# Design review: a minibinder against a VapC family toxin

The target was a bacterial VapC family toxin from a type II toxin-antitoxin system.

Target sequence: MSAARARKYVLDTNLFIQAFRAPAANAELQRFHLLFAPFEFLSAVVAQELLAGTRTRADRRKLQRHVLDVFARRGRIVAPSARAWEQSGIVLAELVRREGLALRRDVLLAVSCREAGLVLVTDNGRDFDRIARITNFEFIEPWPVPTHG

Starting binder sequence: NFDDVNDKLLKKIYKIEAKIDKALAKMGDDMTESEIIEIMIKVLEEMADDDDEELQEILELLRARRR

In silico complex, binder last:
Amino acid sequence: MSAARARKYVLDTNLFIQAFRAPAANAELQRFHLLFAPFEFLSAVVAQELLAGTRTRADRRKLQRHVLDVFARRGRIVAPSARAWEQSGIVLAELVRREGLALRRDVLLAVSCREAGLVLVTDNGRDFDRIARITNFEFIEPWPVPTHG
Amino acid sequence: NFDDVNDKLLKKIYKIEAKIDKALAKMGDDMTESEIIEIMIKVLEEMADDDDEELQEILELLRARRR
């Protein structure tokens, strides 16, 4: 039985941060997790940013337990390869040349998602549109969640 | 009370995800998207009360994706 390959997703950092700060955003994130959990990955770029944003040991333990450990148990933390790091430098140079924008982490995240065949879920479509003009990768807005094709 | 509601919801969601992960681990790596969604539906049907409006809405969305 042949079936279409399931789409796999990475959530951008800001979606986690909004969910930590606001109950409505938390509810939307939890809906996404319940709908897409088996298809969801955590980018090491996002994990780094989340950890860097913690201010107490308690916050870090909560993040580790509720986010990092969940993805790590399933082997679903994805890091950019050396090749993706190199490619991100090339893409960044072109973005700076064309637009004057030094979107270092956004470029790295986009290139890493392209390398791993992942769809980026982000509310920052403006910046990622500019990156997509230089290197092809796929991203979508987080909500409302898709129901049909 | 905001934080209390969020903590209870988070706990339930983690239990659902853990149960889905456990069920999927028994099945191997060659499952189709539809087969994975069926397992998600089964777990949510087991764990969602009929009056849990949010979980019932999620069930409706998963059933729509099945096709």

Nothing was measured at the bench, and all structures and effects on binding are a model's predictions.

1. The first mutant carried the swap F2L in the binder's first helix, where the phenylalanine had rested on target P23. Predicted binding was essentially unchanged, and the starting sequence remained the working design. The leucine lay against target F20 and L63 instead, so one nonpolar contact may simply have been traded for another of similar worth.

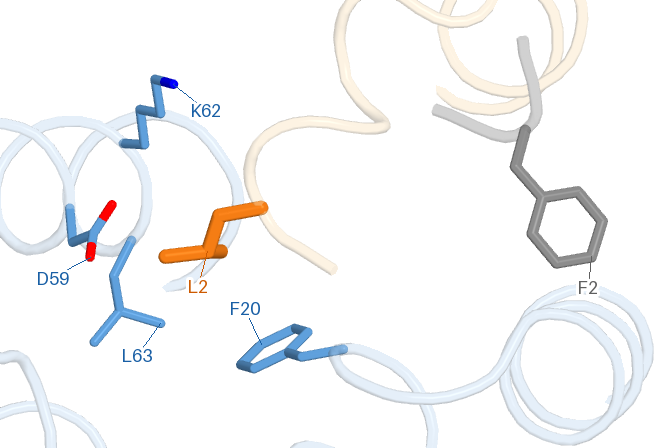
F2L near target F20 and L63, with the old binder laid onto the new pose, the old side chain in gray, the new one in orange and target residues in blue. Only one of the repeated predictions is pictured each time, with dashes for its possible hydrogen bonds; some don't hold up in repeat predictions, and the text doesn't count them.

2. I13T replaced a helix 1 isoleucine that had leaned on target Q30 and L34. The swap was predicted to improve binding, and this mutant became the working design. The threonine kept only the L34 contact, which did not explain the gain. A smaller, partly polar side chain may have better suited a site bordered by both a leucine and a glutamine.

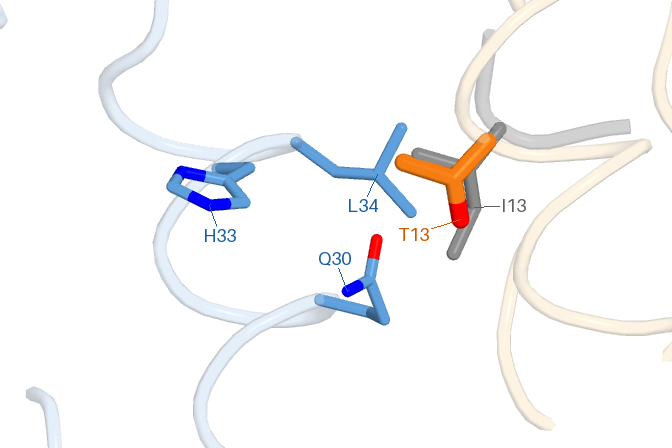
I13T with target Q30, H33 and L34.

3. Binder E17, a turn further along, had touched target A37 and formed a salt bridge with target R74 before the swap E17M. The change was computed to be neutral and was not kept. The methionine met target H33 and A37, and the pose shifted. Binder D4 paired with target K62 and binder Y14 hydrogen-bonded to target H33, while binder E33 left target F39. These gains and losses probably offset one another.

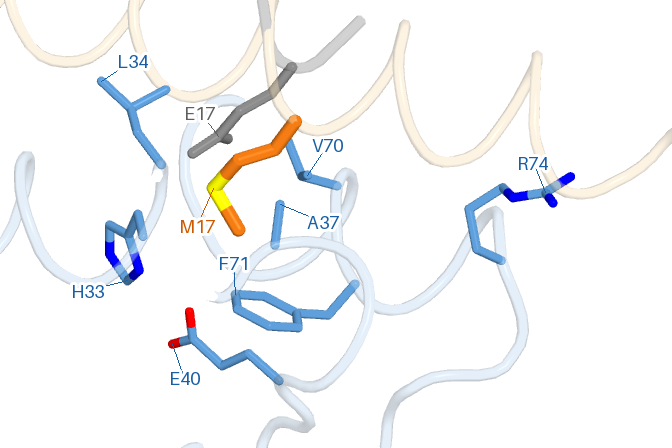
E17M among target H33, A37 and R74.

4. L10I/K11D changed neighboring residues in helix 1: L10 had sat against target H66, and K11 had made no lasting contact. The pair was computed to be favorable and joined the working design. I10 reached target N26 as well as H66, while D11 had no steady partner. Elsewhere, binder F2 gained target A22, binder Y14 gained target R73, and binder D7 formed a salt bridge with target K62. Isoleucine may have fitted better, or the added negative charge may have suited this basic stretch of the target, but neither swap was tested alone.

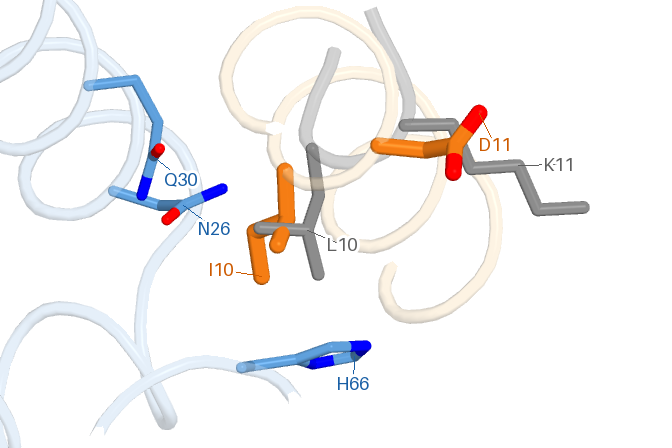
L10I/K11D with target N26, Q30 and H66.

5. In helix 3, L55V shortened a leucine that had only grazed target L34. The mutant was predicted to impair binding and was dropped. The valine had no steady contact with the target, and binder Y14 lost target R73. Since the direct contact had been so light, the leucine may have mattered more for holding the binder's helices in position.

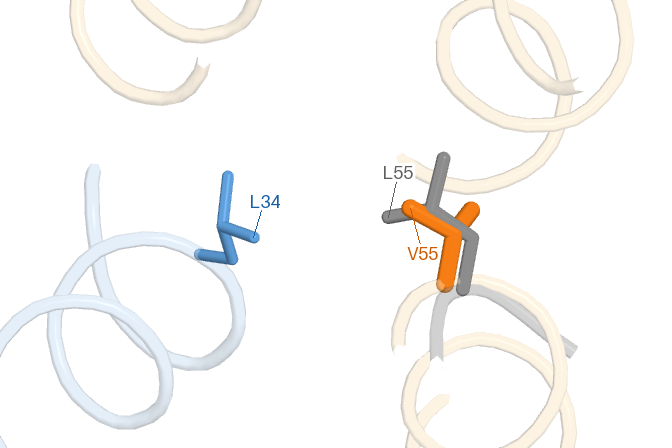
L55V beside target L34.

6. L9K/E17Q altered two helix 1 residues, of which L9 had lain against target A27 and Q30, and E17 against target A37. The combination was computed to be unfavorable, so the working design stood. Q17 hydrogen-bonded to the backbone of target H33 and touched A37 and R74, but K9 found no stable partner. Binder N6 and I10 both lost target N26, and binder F2 lost target A22. Losses clustered near position 9 suggested that the start of the helix had loosened, although the two effects were not separated.

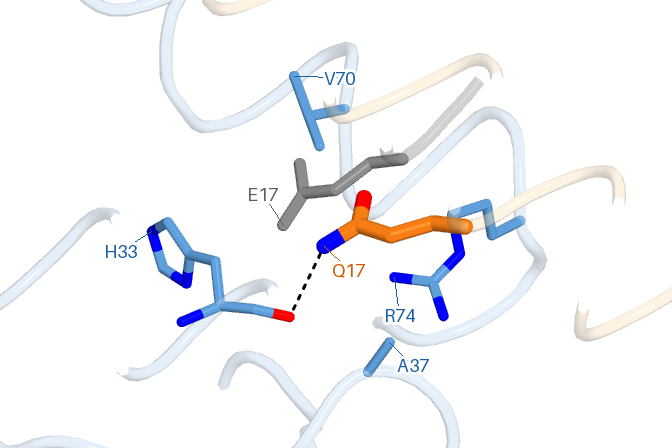
E17Q with target H33, A37 and R74.

7. F2I/M40L combined a swap at F2, then in contact with target R21, A22 and P23, with one in helix 2, where M40 had covered target L35 and P38. This mutant was predicted to impair binding severely and was discarded. It could not be placed reliably on the target, leaving no new contacts to interpret. Branched side chains may have fitted poorly where a flat ring and a flexible methionine had been, but the cost could not be assigned to either swap.

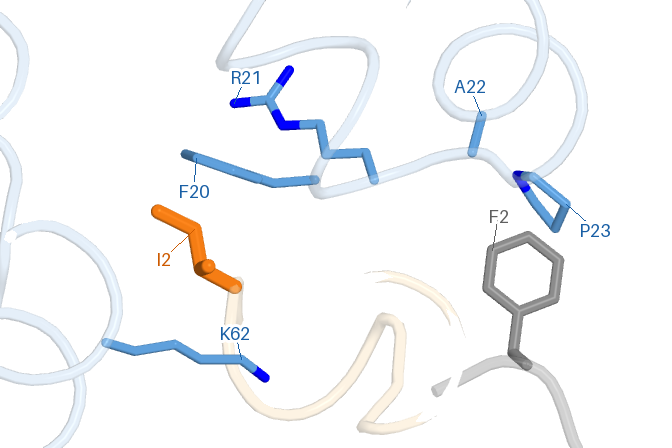
F2I near target R21, A22 and P23, with the mutant laid onto the earlier design's pose.

8. L9Y put an aromatic ring in place of the leucine that touched target A27 and Q30. The computed effect on binding was unfavorable, and L9 stayed. The tyrosine merely brushed target N26 and Q30, and binder N6 lost its hydrogen bond to N26. Binder F2 moved from target A22 and P23 to target F20, T54 and D59. Together with the lysine in mutant 6, this suggested that the surface around A27 favored a medium-sized aliphatic side chain.

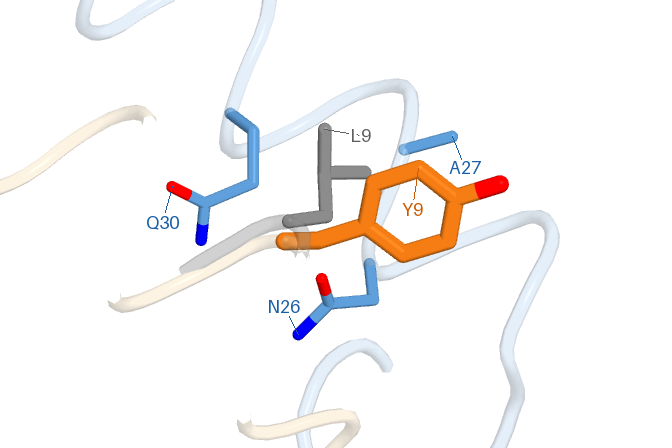
L9Y with target N26, A27 and Q30.

9. Y14I exchanged the helix 1 tyrosine that lay across target V70 and R73. Binding was predicted to improve, and the swap was carried into the working design. The isoleucine settled against target H66 and V70. Binder I10 gained target Q30 and binder E17 came to rest on target R74, though binder F2 lost target A22. A compact hydrophobic side chain probably let the middle of the helix sit more snugly.

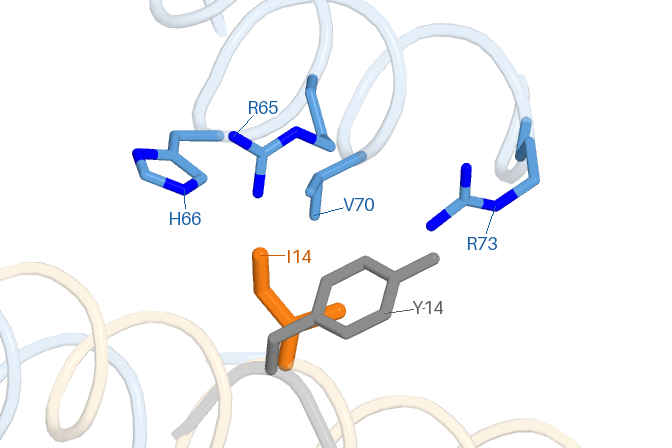
Y14I among target H66, V70 and R73.

10. E17M was tried on the updated working design, in which the glutamate touched target A37 and R74 and formed a salt bridge with the latter. It made no appreciable difference to predicted binding and was not adopted. The methionine again lay on target H33 and A37, where nonpolar contact seemed to make up for the lost charge pair.

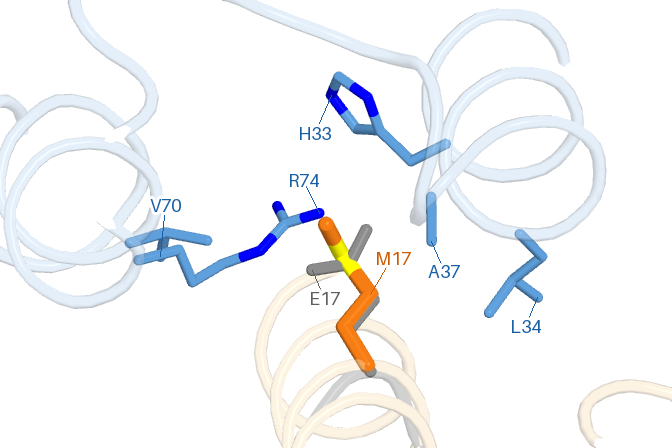
E17M with target H33, A37, V70 and R74.

11. N1G/I36T changed the binder's first residue, which had no regular partner, and a helix 2 isoleucine that sat on target P38 and F39. The result was computed to be neutral, and neither swap was retained. G1 also stayed clear of the target, while T36 kept the same neighbors as the isoleucine. Threonine has a similar branched shape, which may have been enough here.

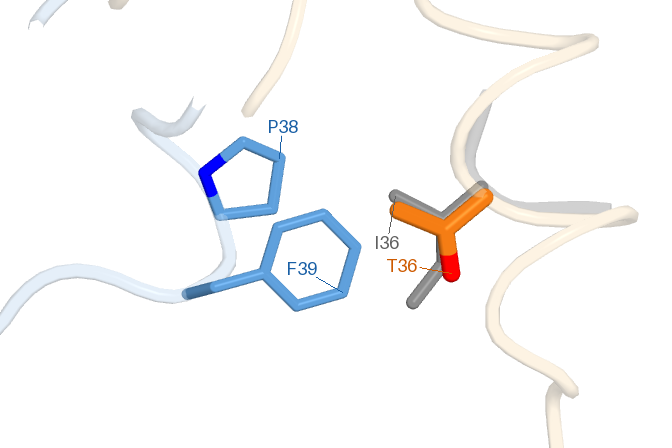
I36T against target P38 and F39.

12. L61E introduced a charge in helix 3, where the leucine had touched target L35. Predicted binding held level, and the working design was left alone. The glutamate still reached L35 and added a salt bridge with target R31. The new pairing may only have repaid the cost of drawing a charged group partly out of water.

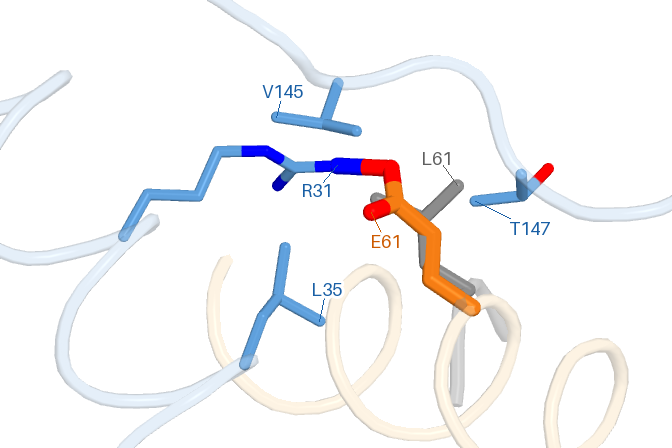
L61E with target R31 and L35.

13. L24E placed a glutamate toward the end of helix 1, where the leucine had rested on target P38. This swap was computed to be strongly unfavorable and was rejected. E24 left the proline for salt bridges with target R74 and R76, and the pose shifted. The binder's N-terminus picked up target I17, R21 and G53, but binder D7 lost its salt bridge with target K62, and binder L9 lost target A27 and Q30. The leucine had likely held the helix in register, a role the new charge pairs could not fill.

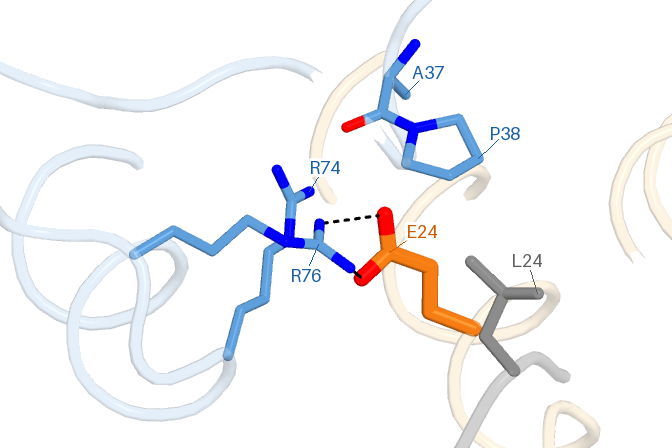
L24E near target P38, R74 and R76, with the old binder laid onto the new pose.

14. A18L enlarged a helix 1 alanine that had just skimmed target R74. The mutant was predicted neither to improve nor to impair binding, and A18 remained. The leucine leaned on target R73. Contact with a flexible, probably exposed arginine may have buried too little surface to matter.

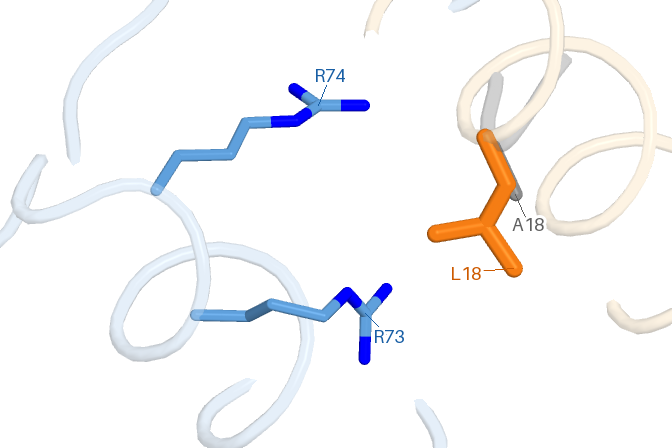
A18L beside target R73 and R74.

15. D21I/L62W replaced a helix 1 aspartate that had formed a salt bridge with target R74, and a helix 3 leucine that had touched target L35. Together they were predicted to impair binding greatly, and both were set aside. The binder took up a different pose, with I21 on target V70 and F71. W62 lay over target L35 and P38 and hydrogen-bonded to the backbone of target L34. Loss of the charge pair, the bulk of tryptophan or both could have displaced the earlier arrangement.

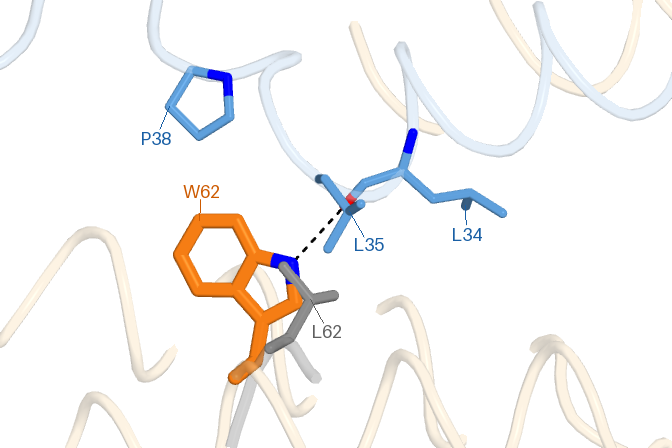
L62W near target L34, L35 and P38, with the old binder laid onto the new pose.

16. E17M/L61E brought together two swaps already tried singly, at the glutamate that met target A37 and R74 and the leucine that met target L35. Computed binding stayed about where it was, and the pair was not taken forward. M17 touched target H33, A37 and V70, while E61 kept L35 without the salt bridge seen in mutant 12. Binder R65 gained target P146, and binder E57 no longer lay against target R31. Both positions appeared tolerant, with no sign that the swaps reinforced each other.

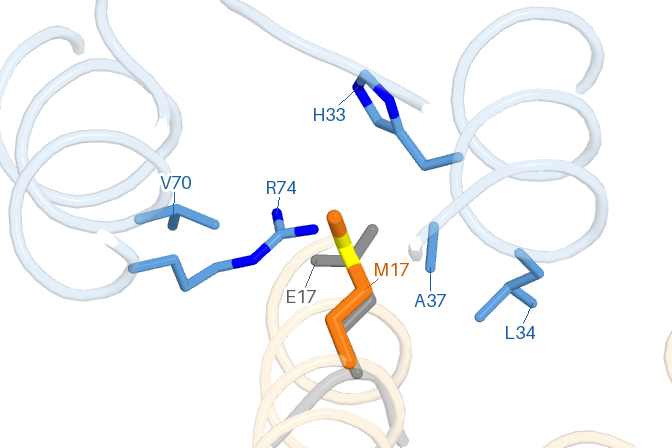
E17M among target H33, A37 and V70.

17. I10Q put a polar side chain where the isoleucine had nestled among target N26, Q30 and H66. The swap was computed to be unfavorable, so I10 was kept. The glutamine held Q30 and H66 but lost N26, and both it and binder D11 hydrogen-bonded to H66. Those bonds, which compete with water, were apparently worth less than the fit of the isoleucine.

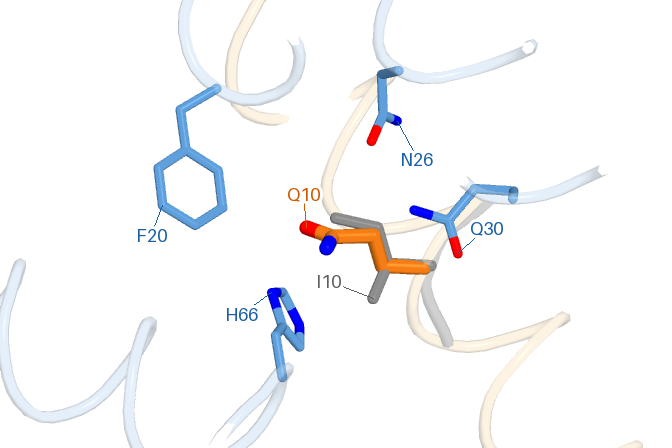
I10Q with target N26, Q30 and H66.

18. F2L/E33D changed the phenylalanine on target P23 and a helix 2 glutamate that had touched target A6 and F39. No real change in binding was predicted, and the working design stayed as it was. L2 remained on P23. D33 kept the glutamate's partners, added target R5 and hydrogen-bonded to the backbone of A6, while binder E57 lost its close contact with target R31. These conservative swaps probably preserved most of what the original residues supplied.

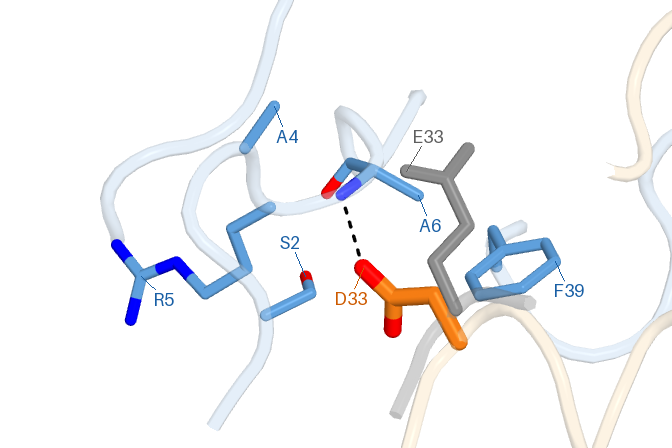
E33D with target R5, A6 and F39.

The best design overall was mutant 9, which carried L10I/K11D/I13T/Y14I. It was predicted to bind far better than the starting sequence, and its interface was modelled with confidence.

Final binder sequence: NFDDVNDKLIDKTIKIEAKIDKALAKMGDDMTESEIIEIMIKVLEEMADDDDEELQEILELLRARRR

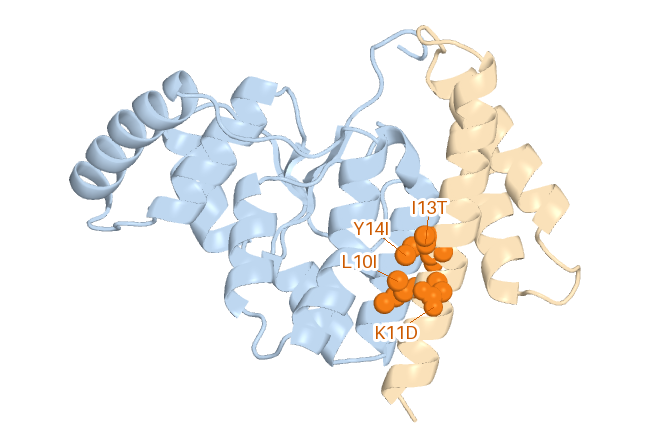
The final complex, with the target in pale blue, the binder in pale orange and the side chains of L10I/K11D/I13T/Y14I as orange spheres.

The predictions favored compact side chains in the middle of the binder's first helix. Isoleucine suited position 10, among target N26, Q30 and H66, and position 14, against target H66 and V70. Threonine suited position 13, where in the final model it touched target L34 and hydrogen-bonded to target Q30. Leucines flanked this stretch, with binder L9 on target A27 and Q30 and binder L24 on target P38. Acidic residues faced the target's basic ones: binder D7 paired with target K62, D11 with target R65, and E17 and D21 with target R74.

The other helices covered a hydrophobic patch formed by target L34, L35, P38 and F39, using binder I36, M40, I58, L61 and L62. At its edge, binder E57 paired with target R31, and binder R65 hydrogen-bonded to the backbone of target L35. Binder positions 1, 2, 17, 18, 33, 36 and 61 each tolerated a swap, but with no predicted gain.

The predictions argued against a glutamate at binder position 24, a bulky ring at 9, a polar amide at 10 and a shorter side chain at 55. They also disfavored L9K/E17Q and, much more strongly, F2I/M40L and D21I/L62W, each judged only as a pair. Overall, they favored keeping well-fitted nonpolar contacts over trading them for extra hydrogen bonds or salt bridges.